# A nanobody against an Acinetobacter DUF2004 protein

The target is a DUF2004 domain-containing protein from Acinetobacter. The site spans its N-terminal strand and a nearby loop leading into a helix. All structures and effects here were predicted, and none comes from a binding measurement.

Target sequence: MKILETEVGILEFNYGWTKPISIDIDFQSFEINLVFEAFDGELVSDQQLNNYKLFKQEQSKYEGSILRLINEYILKESIQNKKFTPTSLVFKRDGSFGLLCDCDWDIDQGVVVILSPNEMVKNQDYFL

Starting nanobody: QVQLVESGGGLVQAGGSLRLSCAASGRTLSNFLVGWFRQAPGKEREIVGAILMKTNAIYYADSVRGRVTISRDYAQNTVYLQMNSLKPEDTAVYYCAATLKIEGNNFLAPSGYDYWGQGTQVTVSS

Predicted starting complex, target first:
């Protein structure tokens, strides 16, 4: 098992550099997977680490943005079965990052709440 | 354009400790990925660990995890490999290596590194 010791904690390689983290959305706590996108044999990049540090610094603000963006999406798409579950916070090599969520309205693809560079909610395939 | 020189090797009894140094000249290591590799007689060069100098992200190979520590000193432009609880199987020539290639690069492989030191011998006697 490949292990990387970093300023943001100990990461394991499992389809990217990963560790468990916690986020709070709408007064609920979720244990989710932090993921720095990487191929096997690739290190986490400086940009990925710095972007996560920025997320942590402003975590409450990002959590508020996530809730706002999901609620706006639900309203815009006229979604009736509104349940969603955060699963992974993914930092890509291109500097973008977003929160993957399972959701009852699209069990096959789920959604991603993209937080950077532009805020939007899309099917996960758009981001991955 | 960076030159790397390892030092600190020698003969040590099993259970002992050594600190290896990789001193760089010609260019600061501040944006480099620096790896420590070793090559035992008749074996291929294998990674021991690696450090991303800018963020202090550090990898250790399973064979040495818990027994080695990699650290950096920006002011001295030097990377260290502290080895503890040494075993006879740690006997090898130890090399430091460096590269600026992070994206699309396999940091585990010697081919992922552009600059190499000449190596320092570590011999662990039982």
């Amino acid at each position: 098992m490949k292990i990387l010791e970093t300023e943001v904690g100990i990461l394991e390689f499992n389809y990217g550099w990963t560790k468990p983290i916690s986020i709070d959305i709408d007064f609920q706590s979720f244990e989710i997977n932090l993921v720095f996108e990487a191929f096997d044999g690739e290190l986490v990049s400086d940009q990925q680490l710095n972007n996560y540090k920025l997320f942590k610094q402003e975590q409450s603000k990002y959590e508020g943005s996530i809730l706002r963006l999901i609620n706006e999406y639900i309203l815009k798409e006229s979604i009736q079965n509104k349940k969603f579950t955060p699963t992974s916070l993914v930092f890509k090599r291109d500097g973008s990052f977003g929160l993957l969520c399972d959701c009852d309205w699209d069990i096959d693809q789920g959604v991603v709440v993209i937080l950077s560079p532009n805020e939007m909610v899309k099917n996960q395939d758009y981001f991955l | 354009q960076v030159q790397l020189v390892e030092s600190g090797g020698g003969l040590v009894q099993a259970g002992g400790s050594l600190r290896l140094s990789c001193a760089a000249s010609g260019r600061t290591l501040s944006n480099f990925l620096v790896g420590w590799f070793r090559q035992a007689p008749g074996k291929e060069r294998e990674i021991v660990g690696a450090i991303l100098m800018k963020t202090n992200a550090i990898y250790y190979a399973d064979s040495v995890r818990g027994r080695v520590t990699i650290s950096r000193d920006y002011a001295q432009n030097t990377v260290y490999l502290q080895m503890n609880s040494l075993k006879p199987e740690d006997t090898a020539v130890y090399y430091c290596a460096a590269t600026l290639k992070i994206e699309g690069n396999n940091f585990l492989a010697p081919s992922g590194y552009d600059y190499w030191g000449q190596g320092t011998q570590v011999t662990v006697s039982s």

Numbering runs sequentially along each chain, without an antibody scheme. Swaps are always in the binder, and each mutant was built on the template, the best design up to that point.

## CDR2 along the target's strand and helix

Relative to the starting template, Y59G with N106D greatly weakened the predicted association. Binder Tyr59 in CDR2 had rested against target Lys2, while Asn106 in CDR3 only grazed target Gly41. The mutant had no reliable pose, and the two effects could not be separated.

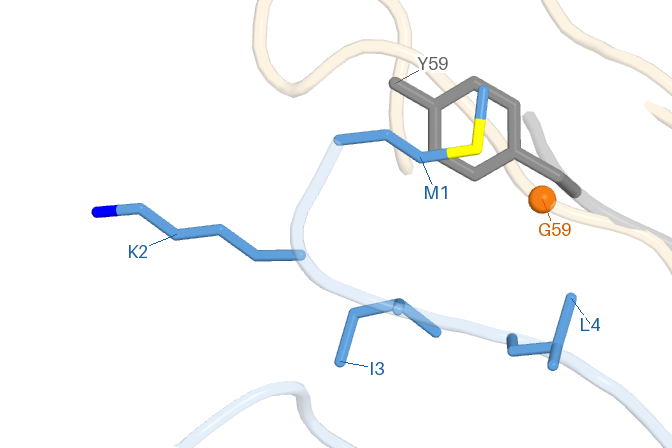
Y59G beside target Met1, Lys2, Ile3 and Leu4, with the old side chain gray, the new one orange and target residues blue. These views use one predicted model apiece and draw its polar contacts as dashes; the description keeps to bonds found in a majority of the models.

Under Y59V alone, predicted affinity fell steeply, and the binder found no settled placement. Valine is probably too short to replace an aromatic ring lying against the long side chain of target Lys2.

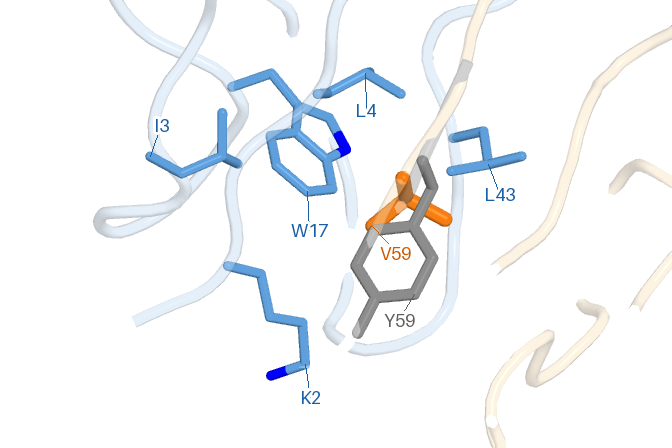
Y59V with target Lys2, Leu4, Trp17 and Leu43.

With K54R, T55I and N106L, the binder was predicted to underperform the template badly. Binder Lys54 had touched target Asp46, and Thr55 had touched target Asp46 and Leu49, both in the helix. No dependable complex emerged to show which swap mattered.

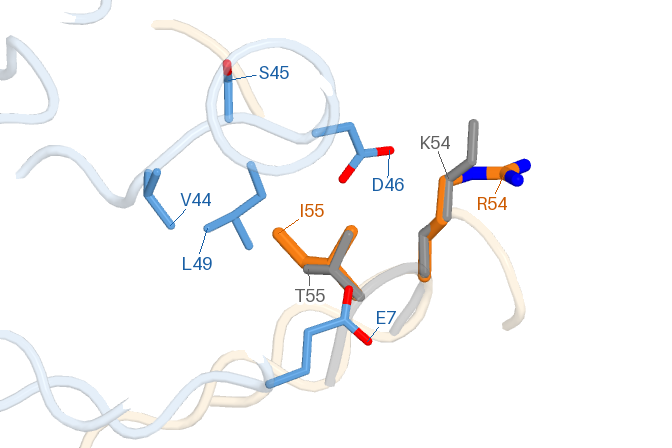
T55I and K54R near target Ser45, Asp46 and Leu49.

T55I alone behaved as an improved binder in the model and became the template. Isoleucine kept threonine's contacts with target Asp46 and Leu49. It is similarly branched but larger and nonpolar, which probably suited the leucine better.

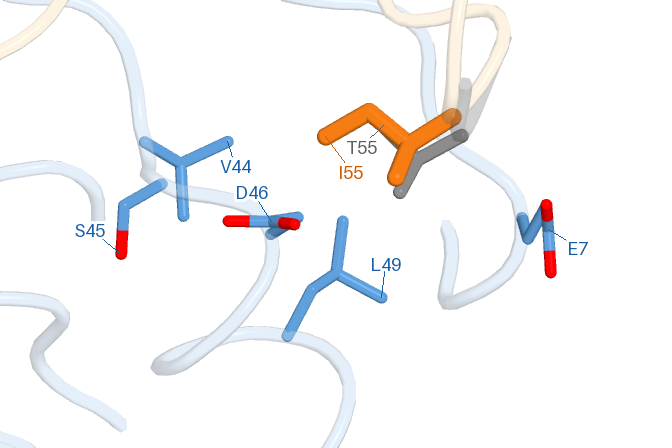
T55I with target Val44, Asp46 and Leu49.

Together, L33I, L52R and K54R strengthened the predicted association, and all three were carried forward. Binder Leu52 had only brushed target Leu43 and Val44, whereas arginine lay against target Leu43 and formed a salt bridge with target Asp46. Ile33 in CDR1 kept the contact with target Leu43, and Arg54 kept a salt bridge that the template's lysine made to target Asp46. The added charge pair was a plausible, though unisolated, source of the gain. With K54R and T55I both accepted, N106L became the main suspect in their earlier combination.

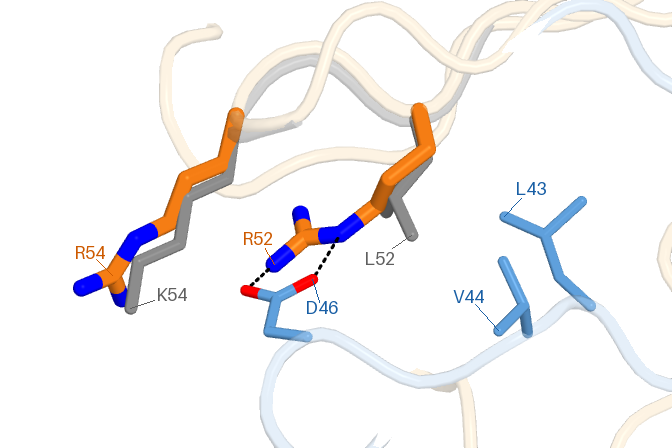
L52R and K54R with target Leu43, Val44 and Asp46.

## The binder's aromatic residues and the target loop

Under Y59R with F107L, modelled affinity dropped sharply and the pose became uncertain. Besides the tyrosine on target Lys2, this removed the ring of binder Phe107, which had nestled among target Trp17, Gly41, Glu42 and Leu43. Arginine may have repelled the lysine, and leucine may have underfilled that patch.

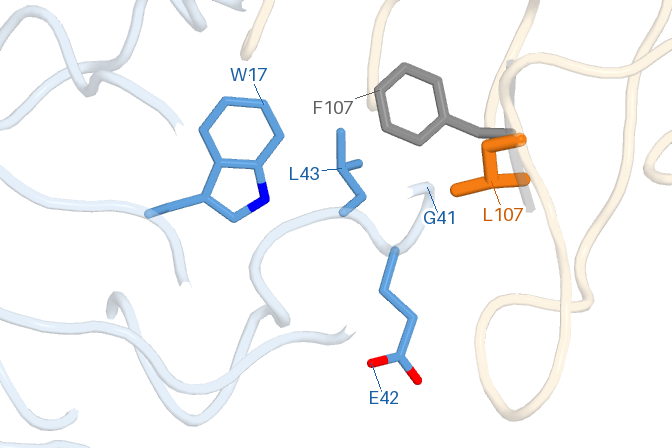
F107L, laid onto the template's pose, with target Trp17, Gly41, Glu42 and Leu43.

Assessed again on the newer template, Y59V was predicted to perform far worse, with no credible pose. The gains elsewhere evidently did not make up for losing the ring against target Lys2.

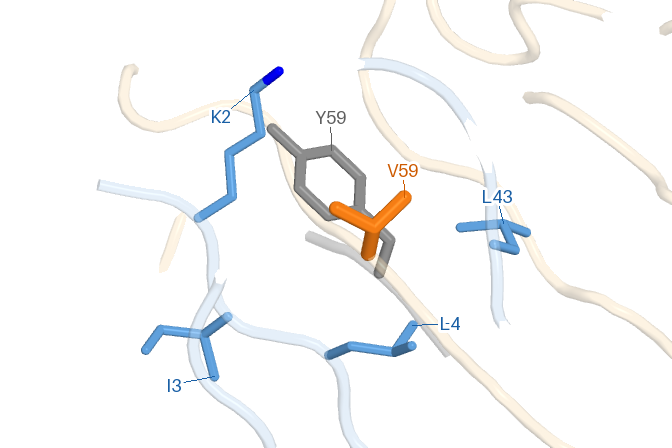
Y59V with target Lys2, Ile3, Leu4 and Leu43.

The mutant carrying I33L, I102F and E103W behaved as a severely compromised binder in the model, without a clear placement. Position 33 reverted to leucine, which had also contacted target Leu43. In CDR3, Ile102 had skimmed the target loop, and Glu103 had formed a salt bridge with target Arg93. Losing that charge while adding two bulky rings may have disrupted the fit.

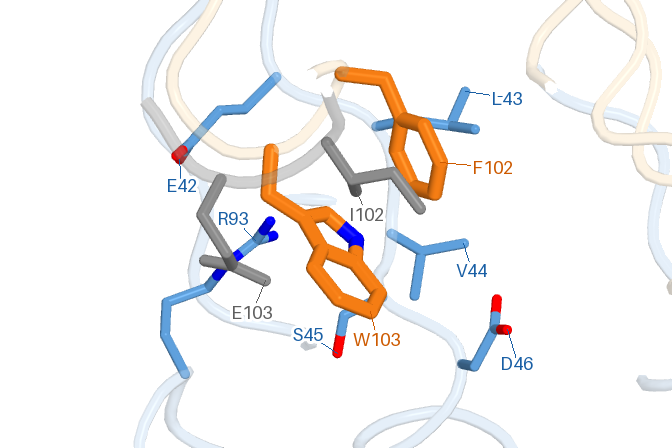
E103W and I102F, laid onto the template's pose, near target Glu42, Leu43, Asp46 and Arg93.

## CDR3 and the surrounding contacts

Relative to the template, N106P with L108V weakened the predicted association greatly. Binder Asn106 by now rested on target Gly41, which proline only grazed. Leu108 had reached target Lys2 and Gly41, but the shorter valine held no lasting contact. Binder Arg52 also lost its packing on target Leu43, and framework Asp62 its hydrogen bond to the target Met1 backbone, suggesting a wider shift.

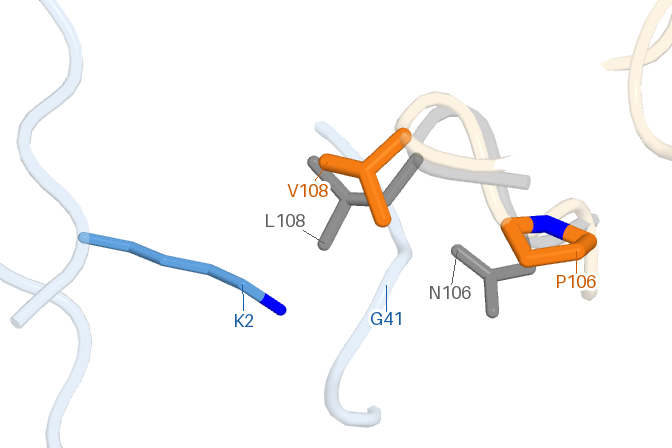
L108V and N106P with target Lys2 and Gly41.

Under R52M, N56K and I58H, all in CDR2, predicted affinity plunged and no trustworthy pose remained. Methionine could not keep the salt bridge to target Asp46. Binder Asn56 had lightly touched target Glu5 and Thr6, and Ile58 had bonded backbone to backbone with target Glu5. Histidine could in principle keep that bond, so its role was unclear.

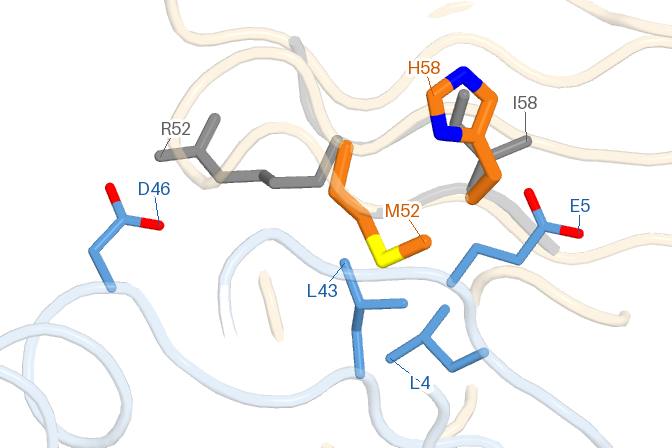
I58H and R52M, laid onto the template's pose, with target Leu4, Glu5, Leu43 and Asp46.

With A57I, E103D and F107W, the binder was predicted to fall far short of the template and could not be placed reliably. Binder Ala57 had sat against target Leu4, and Phe107 against target Trp17 and the loop, so larger side chains may have crowded either spot. Aspartate retained the charge that had paired with target Arg93.

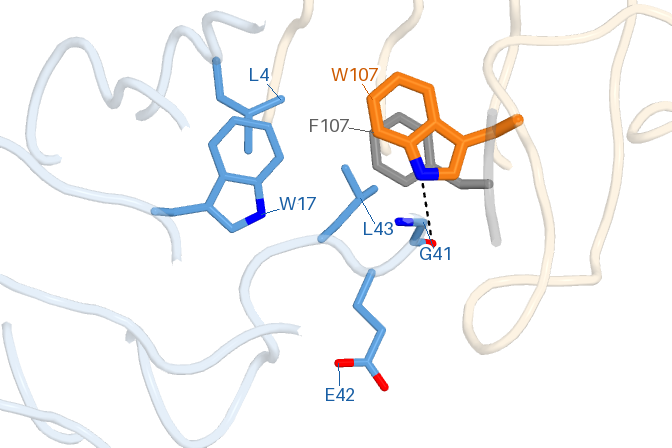
F107W with target Leu4, Trp17, Gly41, Glu42 and Leu43.

I55G with E103I gave a much poorer binder in the model, lacking a defined pose. Glycine removed the side chain that had covered target Asp46 and Leu49, and isoleucine could not pair with target Arg93. Either loss could have contributed.

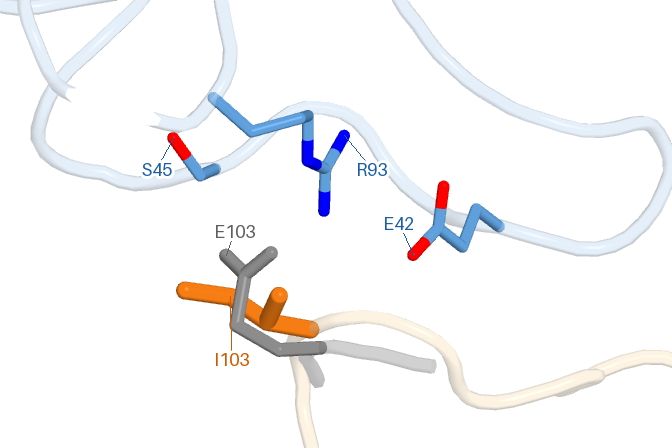
E103I, laid onto the template's pose, with target Glu42, Ser45 and Arg93.

R52E with G104L weakened the predicted association. Binder Glu52 still lay against target Leu43 and bonded to the target Val44 backbone, but it put a negative charge beside target Asp46, which now paired with binder Lys101. Leu104 lost glycine's backbone hydrogen bond to target Glu42. Binder Glu103 left target Arg93 and Glu42, and Leu108 left target Gly41. Charge repulsion and a displaced CDR3 were both plausible causes.

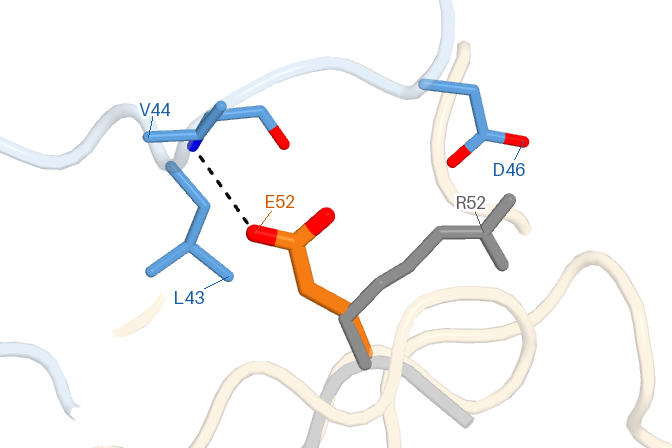
R52E with target Leu43, Val44 and Asp46.

## The strand edge and the loop face

Under I58G with Y59L, computed affinity dropped steeply and the placement was unresolved. Glycine may have loosened the backbone that bonded to target Glu5, while leucine, like valine before it, offered target Lys2 no ring.

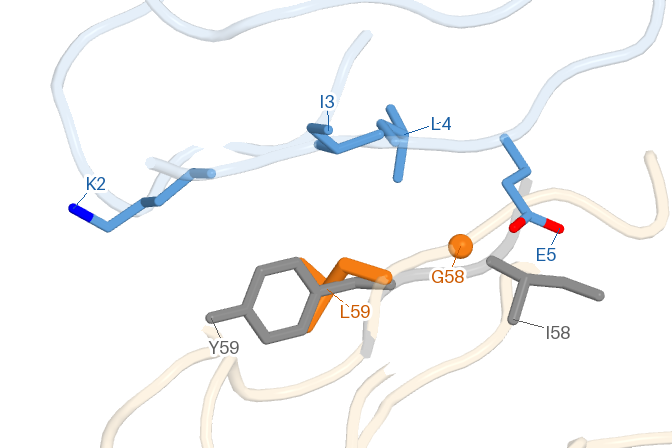
I58G and Y59L, laid onto the template's pose, with target Lys2, Ile3, Leu4 and Glu5.

With E103Q, G104Y and F107R, the binder was predicted to underperform by a wide margin, with no convincing pose. The swaps neutralized the partner of target Arg93, added bulk where glycine had bonded to target Glu42, and put a charge against target Trp17 and Leu43.

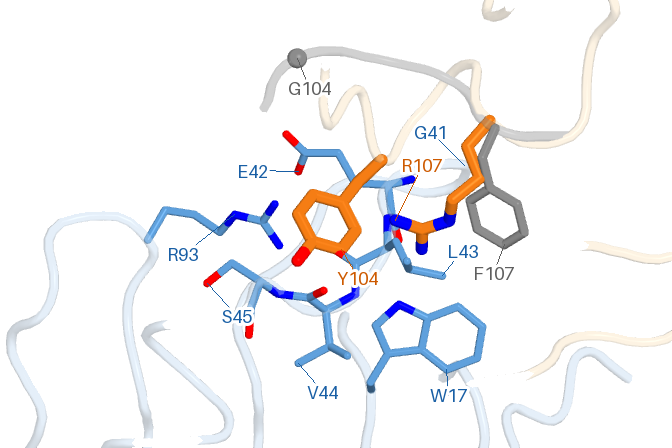
F107R and G104Y, laid onto the template's pose, near target Trp17, Glu42, Leu43 and Arg93.

F107A with L108G behaved as a heavily compromised binder in the model, and its position was uncertain. Both swaps stripped away nonpolar surface, probably leaving too little to cover target Lys2, Trp17 and the loop.

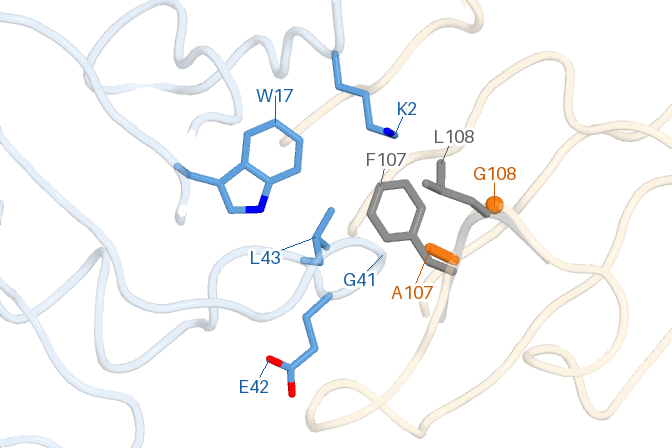
F107A and L108G, laid onto the template's pose, with target Lys2, Trp17, Gly41 and Leu43.

Relative to the template, N31D with E103D strengthened the predicted association, and both were kept. Position 31 in CDR1 had no persistent target contact before or after. Binder Asp103, like the glutamate, paired with target Arg93 while lying near the negative target Glu42. The contacts did not explain the gain, but it pointed to A57I or F107W as the likelier problem in the earlier E103D mutant.

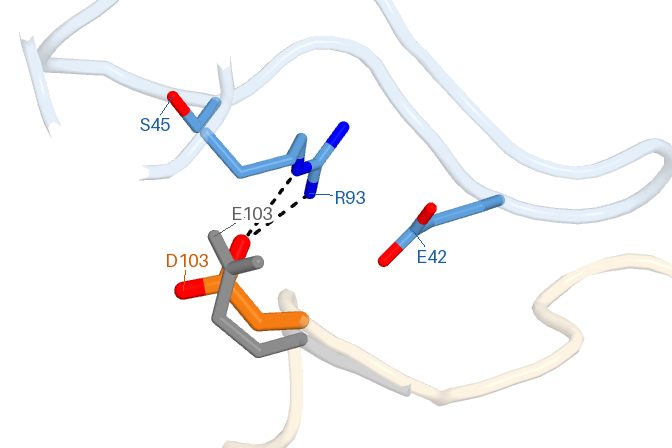
E103D with target Glu42, Ser45 and Arg93.

## The whole interface

The best design carried N31D, L33I, L52R, K54R, T55I and E103D. It was predicted to bind far better than the start, with a confidently modelled interface.

Final nanobody: QVQLVESGGGLVQAGGSLRLSCAASGRTLSDFIVGWFRQAPGKEREIVGAIRMRINAIYYADSVRGRVTISRDYAQNTVYLQMNSLKPEDTAVYYCAATLKIDGNNFLAPSGYDYWGQGTQVTVSS

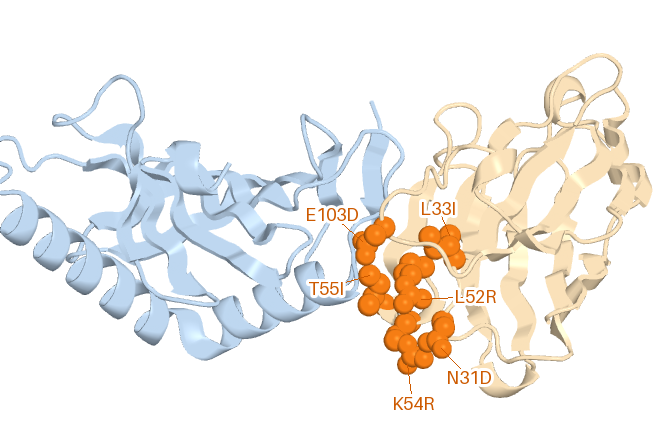
The final complex, with the target pale blue, the binder pale orange and side chains that differ from the start as orange spheres.

Along the target's strand, the predictions favored keeping binder Tyr59 against target Lys2, a small Ala57 against target Leu4, and the backbone bond from Ile58 to target Glu5. Framework Tyr60 and Arg65 completed this edge.

At the helix, they favored nonpolar Ile55 against target Leu49 and positive Arg52 beside target Asp46. Binder Arg54 held no clear contact in the final model. Around the loop, they favored Phe107 on target Trp17 and Leu43, Ile33 on target Leu43, Asn106 and Leu108 on target Gly41, Gly104 at target Glu42, and an acid at binder position 103 for target Arg93.

The predictions argued most directly against shortening binder Tyr59 to valine. They also disfavored replacing Phe107 or Asn106, shrinking Leu108, enlarging Gly104, or losing the charges at 52 and 103, although those changes were only tested in combination with others.